The surface this binder covered was one face of a β-sheet, together with a projecting loop and the side of a neighbouring helix. It offered a mix of charged, polar and hydrophobic side chains. It belonged to a sigma 54 modulation/S30EA-like ribosomal protein from Sphaerotilaceae, of which this chain may be a single domain.

Here is the target: MHIEFESRDPATTLLRDTLQQRLRSALRRLAWWVPHARVRLVDDNGPRGGQDKRCQLQLSPRQGPPVVVTAVADDWRTAFERALARAAQGLRRRHARQQDRPLLTGR

And here is the starting binder, a nanobody: EVQLVESGGGLVQPGGSLRLSCAASGFTVYSSTLSWVRQAPGKGLEWVSYILSGSSYTNYADSVKGRFTISRDNSKNTLYLQMNSLRAEDTASYYCARVNEGFNPNWVWGQGTLVTVSS

Modelled complex:
Amino acid sequence: MHIEFESRDPATTLLRDTLQQRLRSALRRLAWWVPHARVRLVDDNGPRGGQDKRCQLQLSPRQGPPVVVTAVADDWRTAFERALARAAQGLRRRHARQQDRPLLTGR
Amino acid sequence: EVQLVESGGGLVQPGGSLRLSCAASGFTVYSSTLSWVRQAPGKGLEWVSYILSGSSYTNYADSVKGRFTISRDNSKNTLYLQMNSLRAEDTASYYCARVNEGFNPNWVWGQGTLVTVSS
């Protein structure tokens, strides 16, 4: 699995390896099916703080569209873990539906 | 308000080319994961291609790999699908979609543009 990591906030520099390792561990049974992932960390309020740490997780399976999840929390690790839990659930649902057809919603 | 407007469809012979455009408003194409999806007459939806938010990473359905190219122009806030070596089985309504973020994603869709590949 190749993992892109994006953050403009210097405070996240030490998290990169930890979050990448956590993501690889959490998805190890699906690594053959999910060759690429992207982790994006954003601070909506900058230096002000609060529940403003945002994590976007994009999981890219070999076939079909990506699973995209965003979560917000007081800190980066909590936002990441919430995003990961939701993305893993969405990935498992997507895998099951590829036996039938993708669930696509609009309007 | 978020809107997506597709254009560039039409009638083309097998082996021909078309470029589809998707003009976005209410959000930036750079910061969004965007997808092309198609629906052949009387068939279900088929995913075609996507480009990840904030990334150059792209992916394609096996049926279009090597013939179709997804791209975006951030200065025009527009998504493109270059379709080459078109085949009759590529005949469909083509939709661009923004993959919504959140726990239960709801995709935002355009109105579609019809591509007919006929000899």
């Amino acid at each position: 699995m190749h993992i892109e990591f994006e953050s403009r906030d210097p405070a996240t520099t030490l998290l990169r390896d930890t979050l990448q390792q956590r993501l690889r561990s959490a998805l190890r049974r699906l690594a053959w099916w999910v060759p690429h992932a992207r982790v994006r960390l954003v601070d909506d309020n900058g230096p002000r703080g609060g529940q403003d740490k945002r994590c976007q997780l994009q999981l890219s399976p070999r076939q079909g569209p990506p699973v995209v999840v965003t979560a917000v929390a007081d800190d980066w690790r909590t936002a990441f873990e919430r995003a990961l839990a939701r993305a893993a659930q969405g990935l498992r649902r997507r895998h099951a539906r590829q036996q039938d057809r993708p669930l696509l919603t609009g309007r | 308000e978020v809107q997506l407007v597709e254009s560039g469809g039409g009638l083309v012979q097998p082996g021909g080319s078309l470029r589809l455009s998707c003009a976005a408003s209410g959000f930036t194409v750079y910061s969004s994961t965007l997808s092309w999806v198609r629906q052949a007459p009387g068939k279900g939806l088929e995913w075609v291609s996507y480009i990840l938010s904030g990334s150059s990473y792209t992916n394609y359905a096996d049926s279009v790999k090597g013939r179709f190219t997804i791209s975006r122009d951030n200065s025009k806030n527009t998504l493109y699908l270059q379709m080459n070596s078109l085949r009759a089985e590529d005949t469909a309504s083509y939709y661009c979609a923004r993959v919504n973020e959140g726990f239960n994603p709801n995709w935002v869709w355009g109105q579609g543009t019809l591509v007919t590949v006929s000899s």

Residues are numbered sequentially along each chain, without an antibody numbering scheme. Every structure and every effect on binding was computed, and none was measured.

At the start, the binder's CDR2 lay across the sheet, hydrogen bonding to the target's E4, R38, Q56, Q58 and S60. Framework residues met the target's loop around Q63 and P65, CDR1 touched its Q58 and V68, and CDR3 reached R86 on its helix. Each trial mutated the best design so far and was judged against it.

The first trial was S53->A, in CDR2. Think of it as a neutral mutation for predicted binding. The binder's serine had hydrogen bonded to the target's Q56, and through its backbone to R38 and Q58. Alanine kept only the backbone bond to Q58, which suggested that the lost bonds were worth little here. The starting design stayed in place.

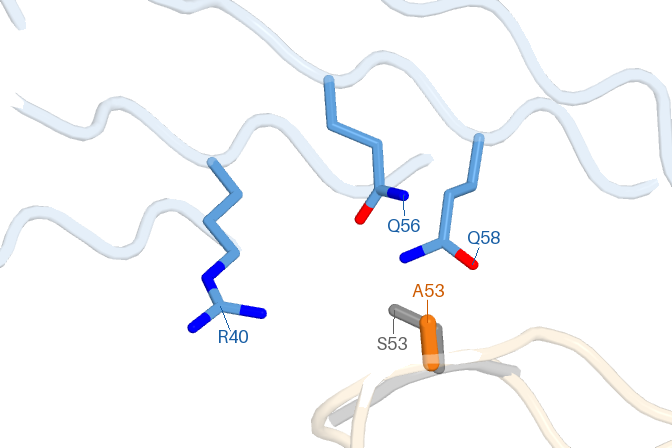
S53->A beside the target's R40, Q56 and Q58, with the old side chain in gray, the new one in orange and target residues in blue. Dashes in these pictures mark polar contacts in a single prediction; the text follows the consensus of the predictions, so the two can differ.

Next came S55->T, in the same loop. The variant's predicted interaction lost strength against the best design so far. The serine had hydrogen bonded to the target's E4 and rested against R38, whereas the threonine variant could not be placed reliably on the target. Threonine retains a hydroxyl, so its extra methyl group may have been the trouble. We kept the serine.

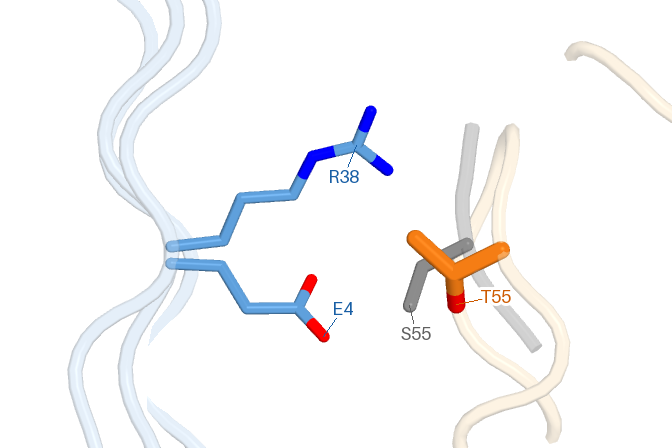
S55->T with the target's E4 and R38.

The third trial moved to CDR3 with G102->W. Its computed effect on binding was a reduction. Glycine had just grazed the target's V68 and V69, and with tryptophan no convincing complex emerged. A large ring may not have fitted where the loop ran so near the strand. Glycine stayed.

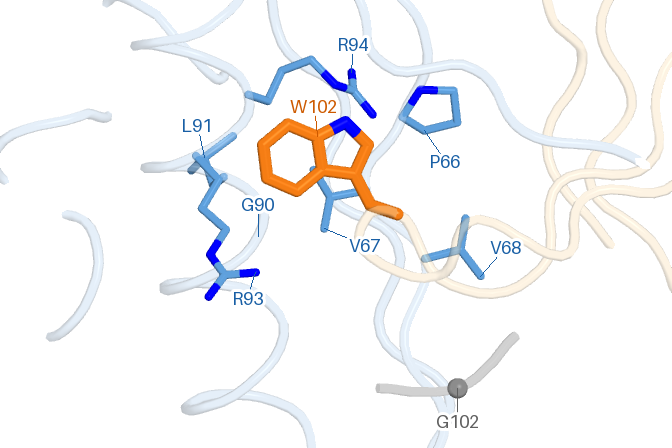
G102->W, laid onto the earlier design's pose, with the target's P66, V67, V68, G90, L91, R93 and R94.

The fourth trial paired S31->D with T33->V, in CDR1. If both were made, binding would be expected to improve greatly. The binder's S31 had lacked a steady contact, and aspartate brought a negative charge just within reach of the target's R40. T33 had hydrogen bonded to Q58 and packed against V68; valine, similar in shape but nonpolar, packed against both. Charge pairing or a better hydrophobic fit could have helped, but the two were not separated. Both mutations were carried forward.

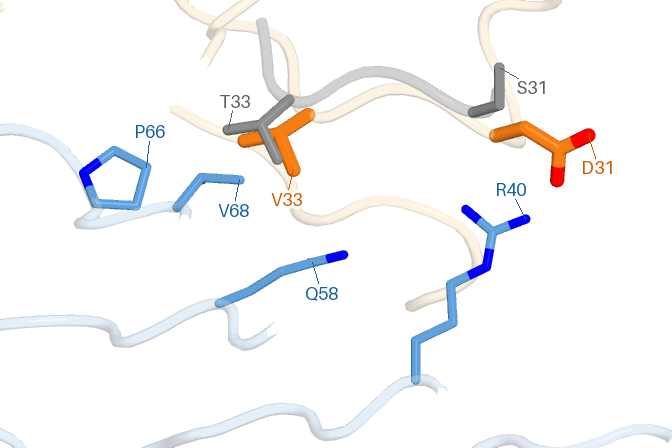
T33->V and S31->D with the target's R40, Q58, P66 and V68.

Then we had S53->E, in CDR2. Against the best design so far, this variant lost heavily on predicted affinity. Glutamate formed a salt bridge with the target's R40 and retained serine's backbone bond to R38 and its hydrogen bond to Q58, but the backbone bond to Q58 disappeared. Since alanine had been tolerated, the likely reading was that this position suited a small residue, and that a salt bridge could not pay for accommodating a long, charged one. Serine remained.

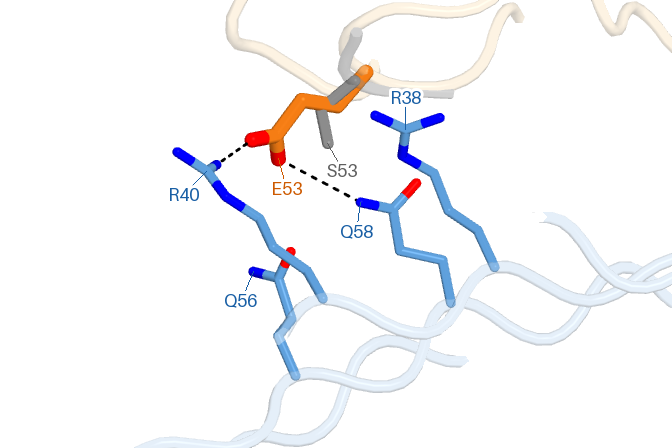
S53->E with the target's R38, R40, Q56 and Q58.

The sixth trial was Y50->M, also in CDR2. Think of this one as a predicted upgrade to binding. Tyrosine had hydrogen bonded to the target's S60 and lain against S60, P65 and P66. Methionine gave up the hydrogen bond and P65 but held the other packing, while the binder's V33 gained contact with P66. Perhaps a slimmer, flexible side chain let the binder settle around that proline. Methionine was adopted.

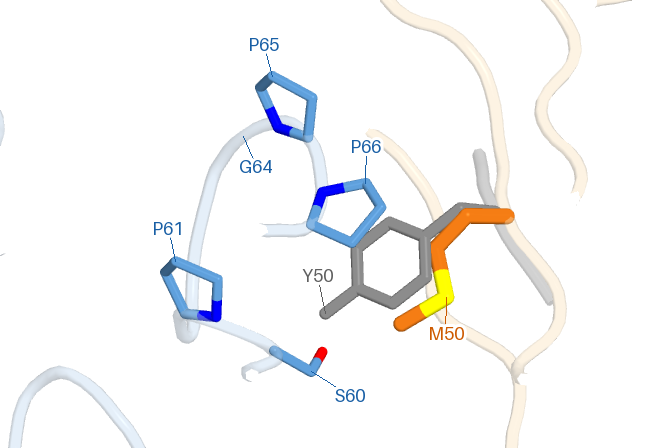
Y50->M with the target's S60, P61, G64, P65 and P66.

With N100->G, in CDR3, the modelled interaction gained strength over the best design so far. Asparagine and glycine alike only brushed the target's V68, so the visible changes lay further along the binder's loop: E101 gained a hydrogen bond to the target's T70, and F103 gained packing against A87. Glycine allows backbone angles that other residues resist, which may have helped seat those neighbours. It was carried forward.

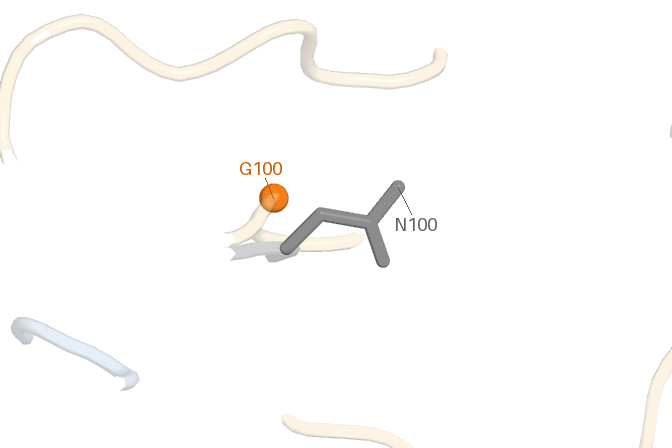
N100->G, with no target residue close enough to be drawn.

The eighth trial changed the next residue, E101->W. The predicted effect on binding was a large reduction. Glutamate had packed against the target's V69 and T70, hydrogen bonded to both the backbone and side chain of T70, and formed a salt bridge with R86. Tryptophan exchanged all this for packing on V68. The binder's F103 also lost A87, although its S53 gained a bond to R40. Hydrophobic bulk was apparently a poor substitute for a well-matched carboxylate, and glutamate stayed.

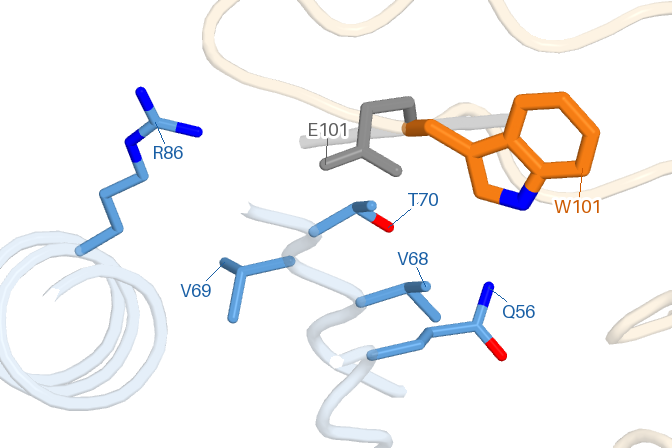
E101->W with the target's Q56, V68, V69, T70 and R86.

The ninth trial combined Y57->T in CDR2 with F103->S in CDR3. If these were made, binding would be predicted to suffer badly. The tyrosine had rested on the target's H36 and S60, and the phenylalanine between strand and helix, against V67, A87, G90 and L91. With both rings replaced by small polar groups, the binder found no dependable position. Lost packing was a plausible cause, though we could not apportion it. Neither mutation was kept.

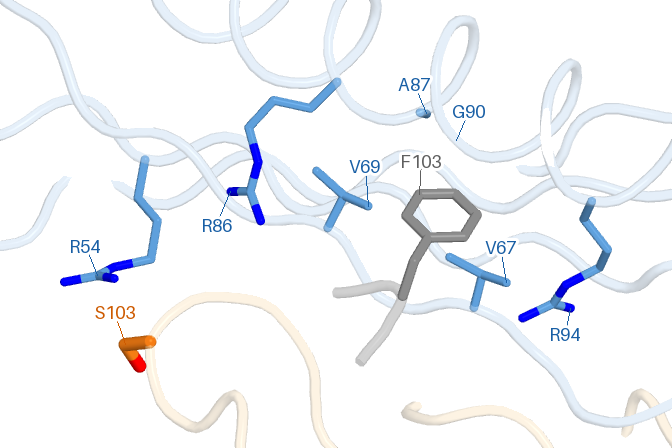
F103->S, laid onto the earlier design's pose, with the target's R54, V67, V69, R86, A87, G90 and R94.

Back in CDR1, the tenth trial was V33->I. Against the best design so far, it lost on computed affinity. Isoleucine touched the same target residues as valine: Q58, P66 and V68. Elsewhere, the binder's M50 lost contact with S60 and its W47 gained Q63. The extra carbon may have nudged a snug interface out of position, though the contacts gave no clear explanation. Valine was retained.

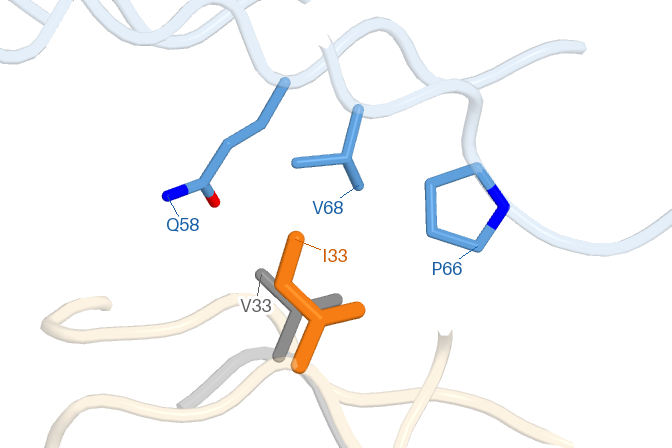
V33->I with the target's Q58, P66 and V68.

Next was N104->P, in CDR3. Think of it as leaving predicted binding about where it was. Neither residue made steady contact with the target. Around them, the binder's W47, L52 and S53 picked up contacts while M50, Y57 and V99 shed some, and these shifts seemed to cancel. The best design so far was unchanged.

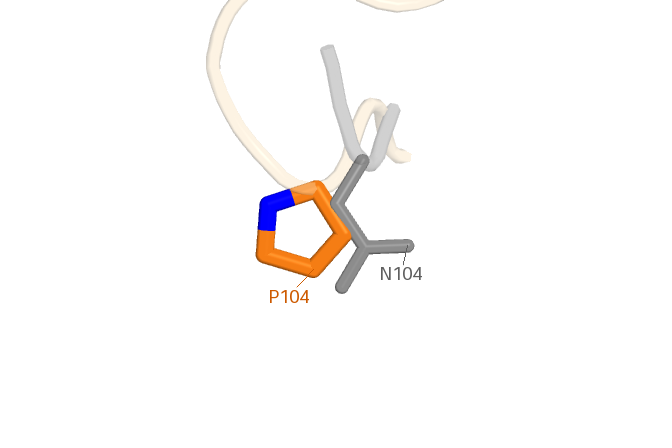
N104->P, with no target residue near enough to be shown.

The twelfth trial joined Y57->E with E101->K. The predicted interaction lost a great deal of strength against the best design so far, and the model offered no trustworthy pose. The first mutation removed the ring lying on the target's H36 and S60. The second put a positive charge where glutamate had paired with R86 and bonded to T70. Repulsion from that arginine would make chemical sense, but either mutation could have done the damage. Both were dropped.

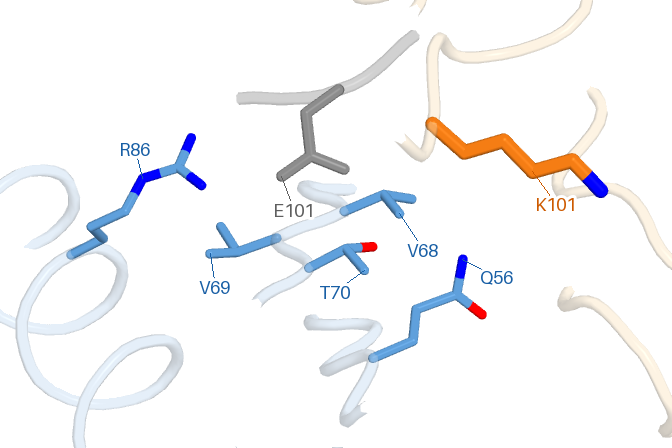
E101->K, laid onto the earlier design's pose, with the target's Q56, V68, V69, T70 and R86.

Then came V33->I, S53->P and F103->S together. Their computed effect on binding was a steep reduction, and the binder's placement became uncertain. Isoleucine had already fared worse alone in the spot against the target's Q58, P66 and V68. Proline, lacking an amide hydrogen, could have disturbed the backbone bonding of S53 to the target's R38 and Q58, and serine at 103 again removed the ring from the helix. With several suspects, none could be singled out, and none was kept.

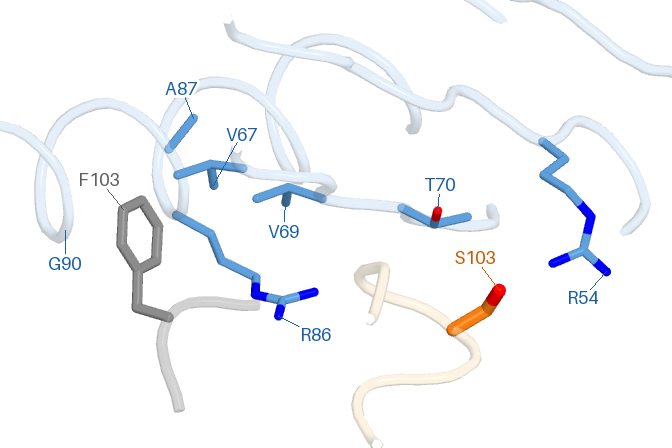
F103->S, laid onto the earlier design's pose, with the target's R54, V67, V69, T70, R86, A87 and G90.

The fourteenth trial touched each CDR, with Y30->D, L52->F and P105->N. If these were made, binding would be expected to improve. Binder positions 30 and 105 had no lasting target contact before or after. At 52, leucine had packed only against the target's Q58, whereas phenylalanine spread over A37, R38, Q58, L59 and S60. The binder's Y57 and N59 gained hydrogen bonds to S60 and its W47 reached P66, while M50 lost S60. A flat ring covering the sheet was the most visible explanation, though it was not tested alone. All three were carried forward.

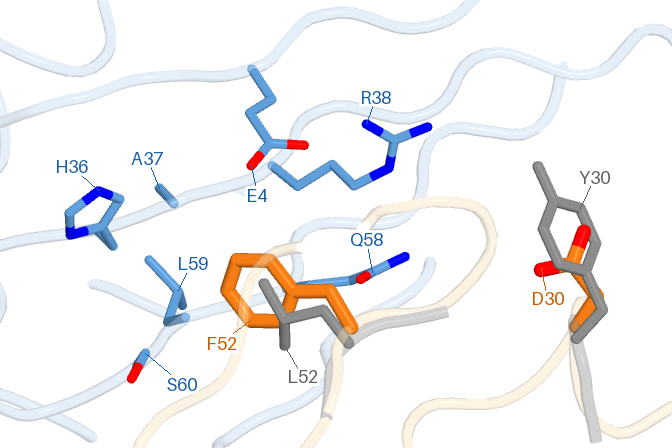
L52->F and Y30->D with the target's E4, H36, A37, R38, Q58, L59 and S60.

The fifteenth trial brought together S53->N, G54->Y and F103->D. Against the best design so far, the variant lost by a wide margin on predicted affinity. Asparagine kept serine's bonds except the backbone one to the target's Q58. Tyrosine preserved glycine's backbone bond to R38 and added packing on R40. Aspartate, however, held none of phenylalanine's contacts with V67 and the helix, and the binder's F52 slipped off A37 and L59. Both an emptied hydrophobic patch and a crowded CDR2 may have contributed. The set was discarded.

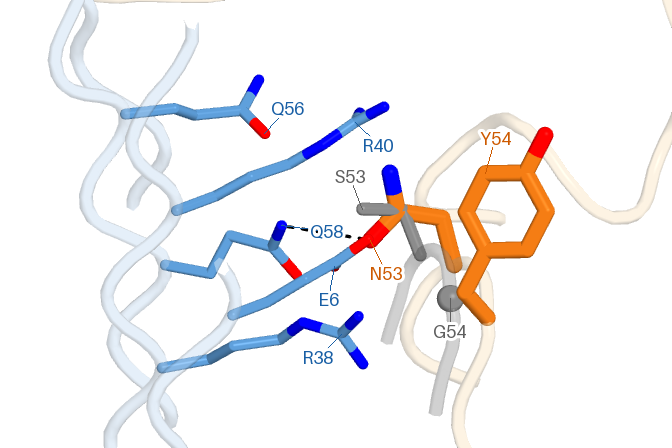
S53->N and G54->Y with the target's E6, R38, R40, Q56 and Q58.

After that came F52->H with G100->L. Think of the pair as a major downgrade to predicted binding. Histidine hydrogen bonded to the target's E4 and S60 and still packed on R38 and Q58, but no longer covered A37 or L59. The binder's Y57 and N59 also lost their bonds to S60. Leucine, like glycine, scarcely met V68, although the binder's F103 and W107 gained some packing. A more polar ring at 52, a stiffer CDR3, or both could have been responsible. Neither mutation was retained.

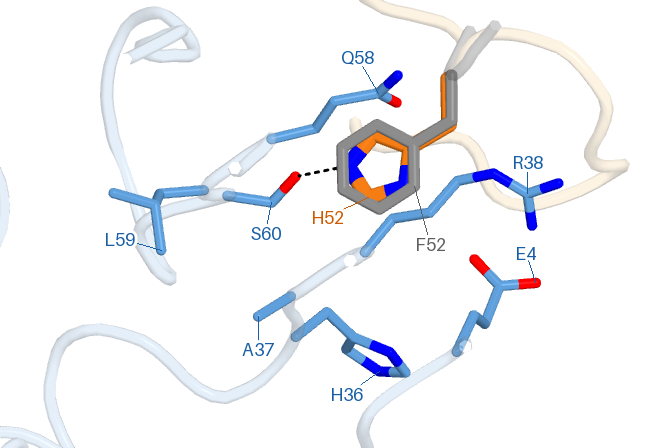
F52->H with the target's E4, H36, A37, R38, Q58, L59 and S60.

The seventeenth trial combined F52->L, N59->I and G102->M. The modelled interaction was far weaker than that of the best design so far, with no credible docked arrangement. Leucine withdrew the ring from the sheet. Isoleucine could not reproduce asparagine's hydrogen bonds to the target's S60 and the backbone of P61 and R62. Methionine added bulk where glycine now made a backbone-to-backbone hydrogen bond with V68, echoing the earlier tryptophan. Their separate costs were unknown, and all were dropped.

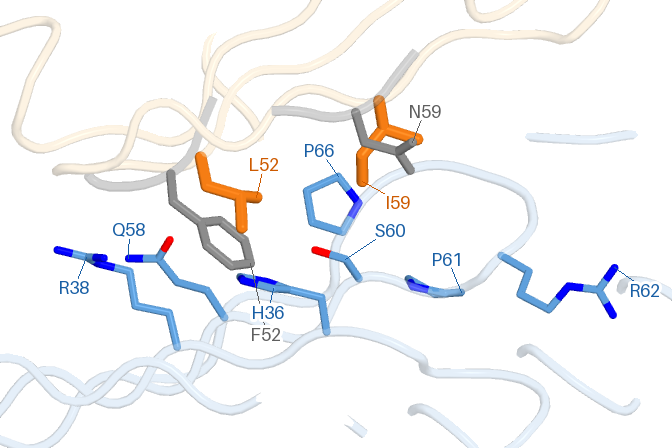
F52->L and N59->I, laid out with the target's H36, R38, Q58, S60, P61, R62 and P66.

That left the design from the fourteenth trial as the overall best, carrying Y30->D, S31->D, T33->V, Y50->M, L52->F, N100->G and P105->N. It was predicted to bind far better than the start, with a confidently modelled interface in which the binder's D31 formed a salt bridge with the target's R40.

Here is its sequence: EVQLVESGGGLVQPGGSLRLSCAASGFTVDDSVLSWVRQAPGKGLEWVSMIFSGSSYTNYADSVKGRFTISRDNSKNTLYLQMNSLRAEDTASYYCARVGEGFNNNWVWGQGTLVTVSS

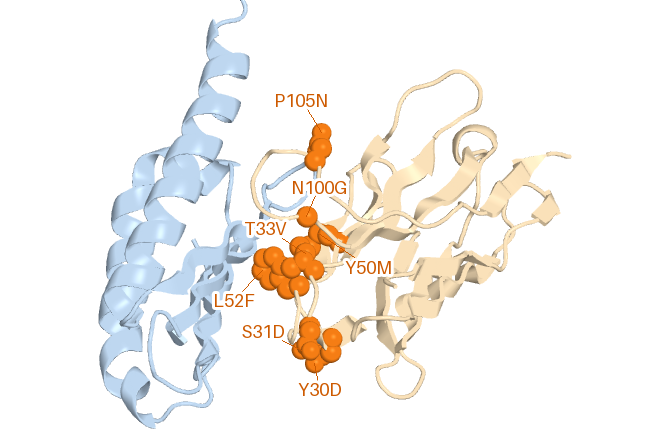
The whole final complex, with the target in pale blue, the binder in pale orange and side chains that differ from the start as orange spheres.

So what did this target want from a binder? On the sheet, the predictions favored valine at binder position 33, against the target's Q58, P66 and V68, and methionine at 50, against P66. They favored small residues at 53 and 55, with serine at 55 facing the target's E4. The better designs also carried an acid at 31 near R40, phenylalanine at 52, tyrosine at 57 and asparagine at 59, though those were only ever changed in combinations. Toward the helix, the predictions favored glutamate at 101 for the target's T70 and R86, flanked by glycines at 100 and 102. They also pointed to a hydrophobic ring at 103, again on evidence from combined mutations.

What they disfavored was extra bulk at binder positions 33, 53, 55 and 102, loss of the carboxylate at 101, and variants that traded the aromatic contacts for small or polar groups. On this surface, a new salt bridge or hydrogen bond did not by itself bring better predicted binding; the close fit around it seemed to matter more.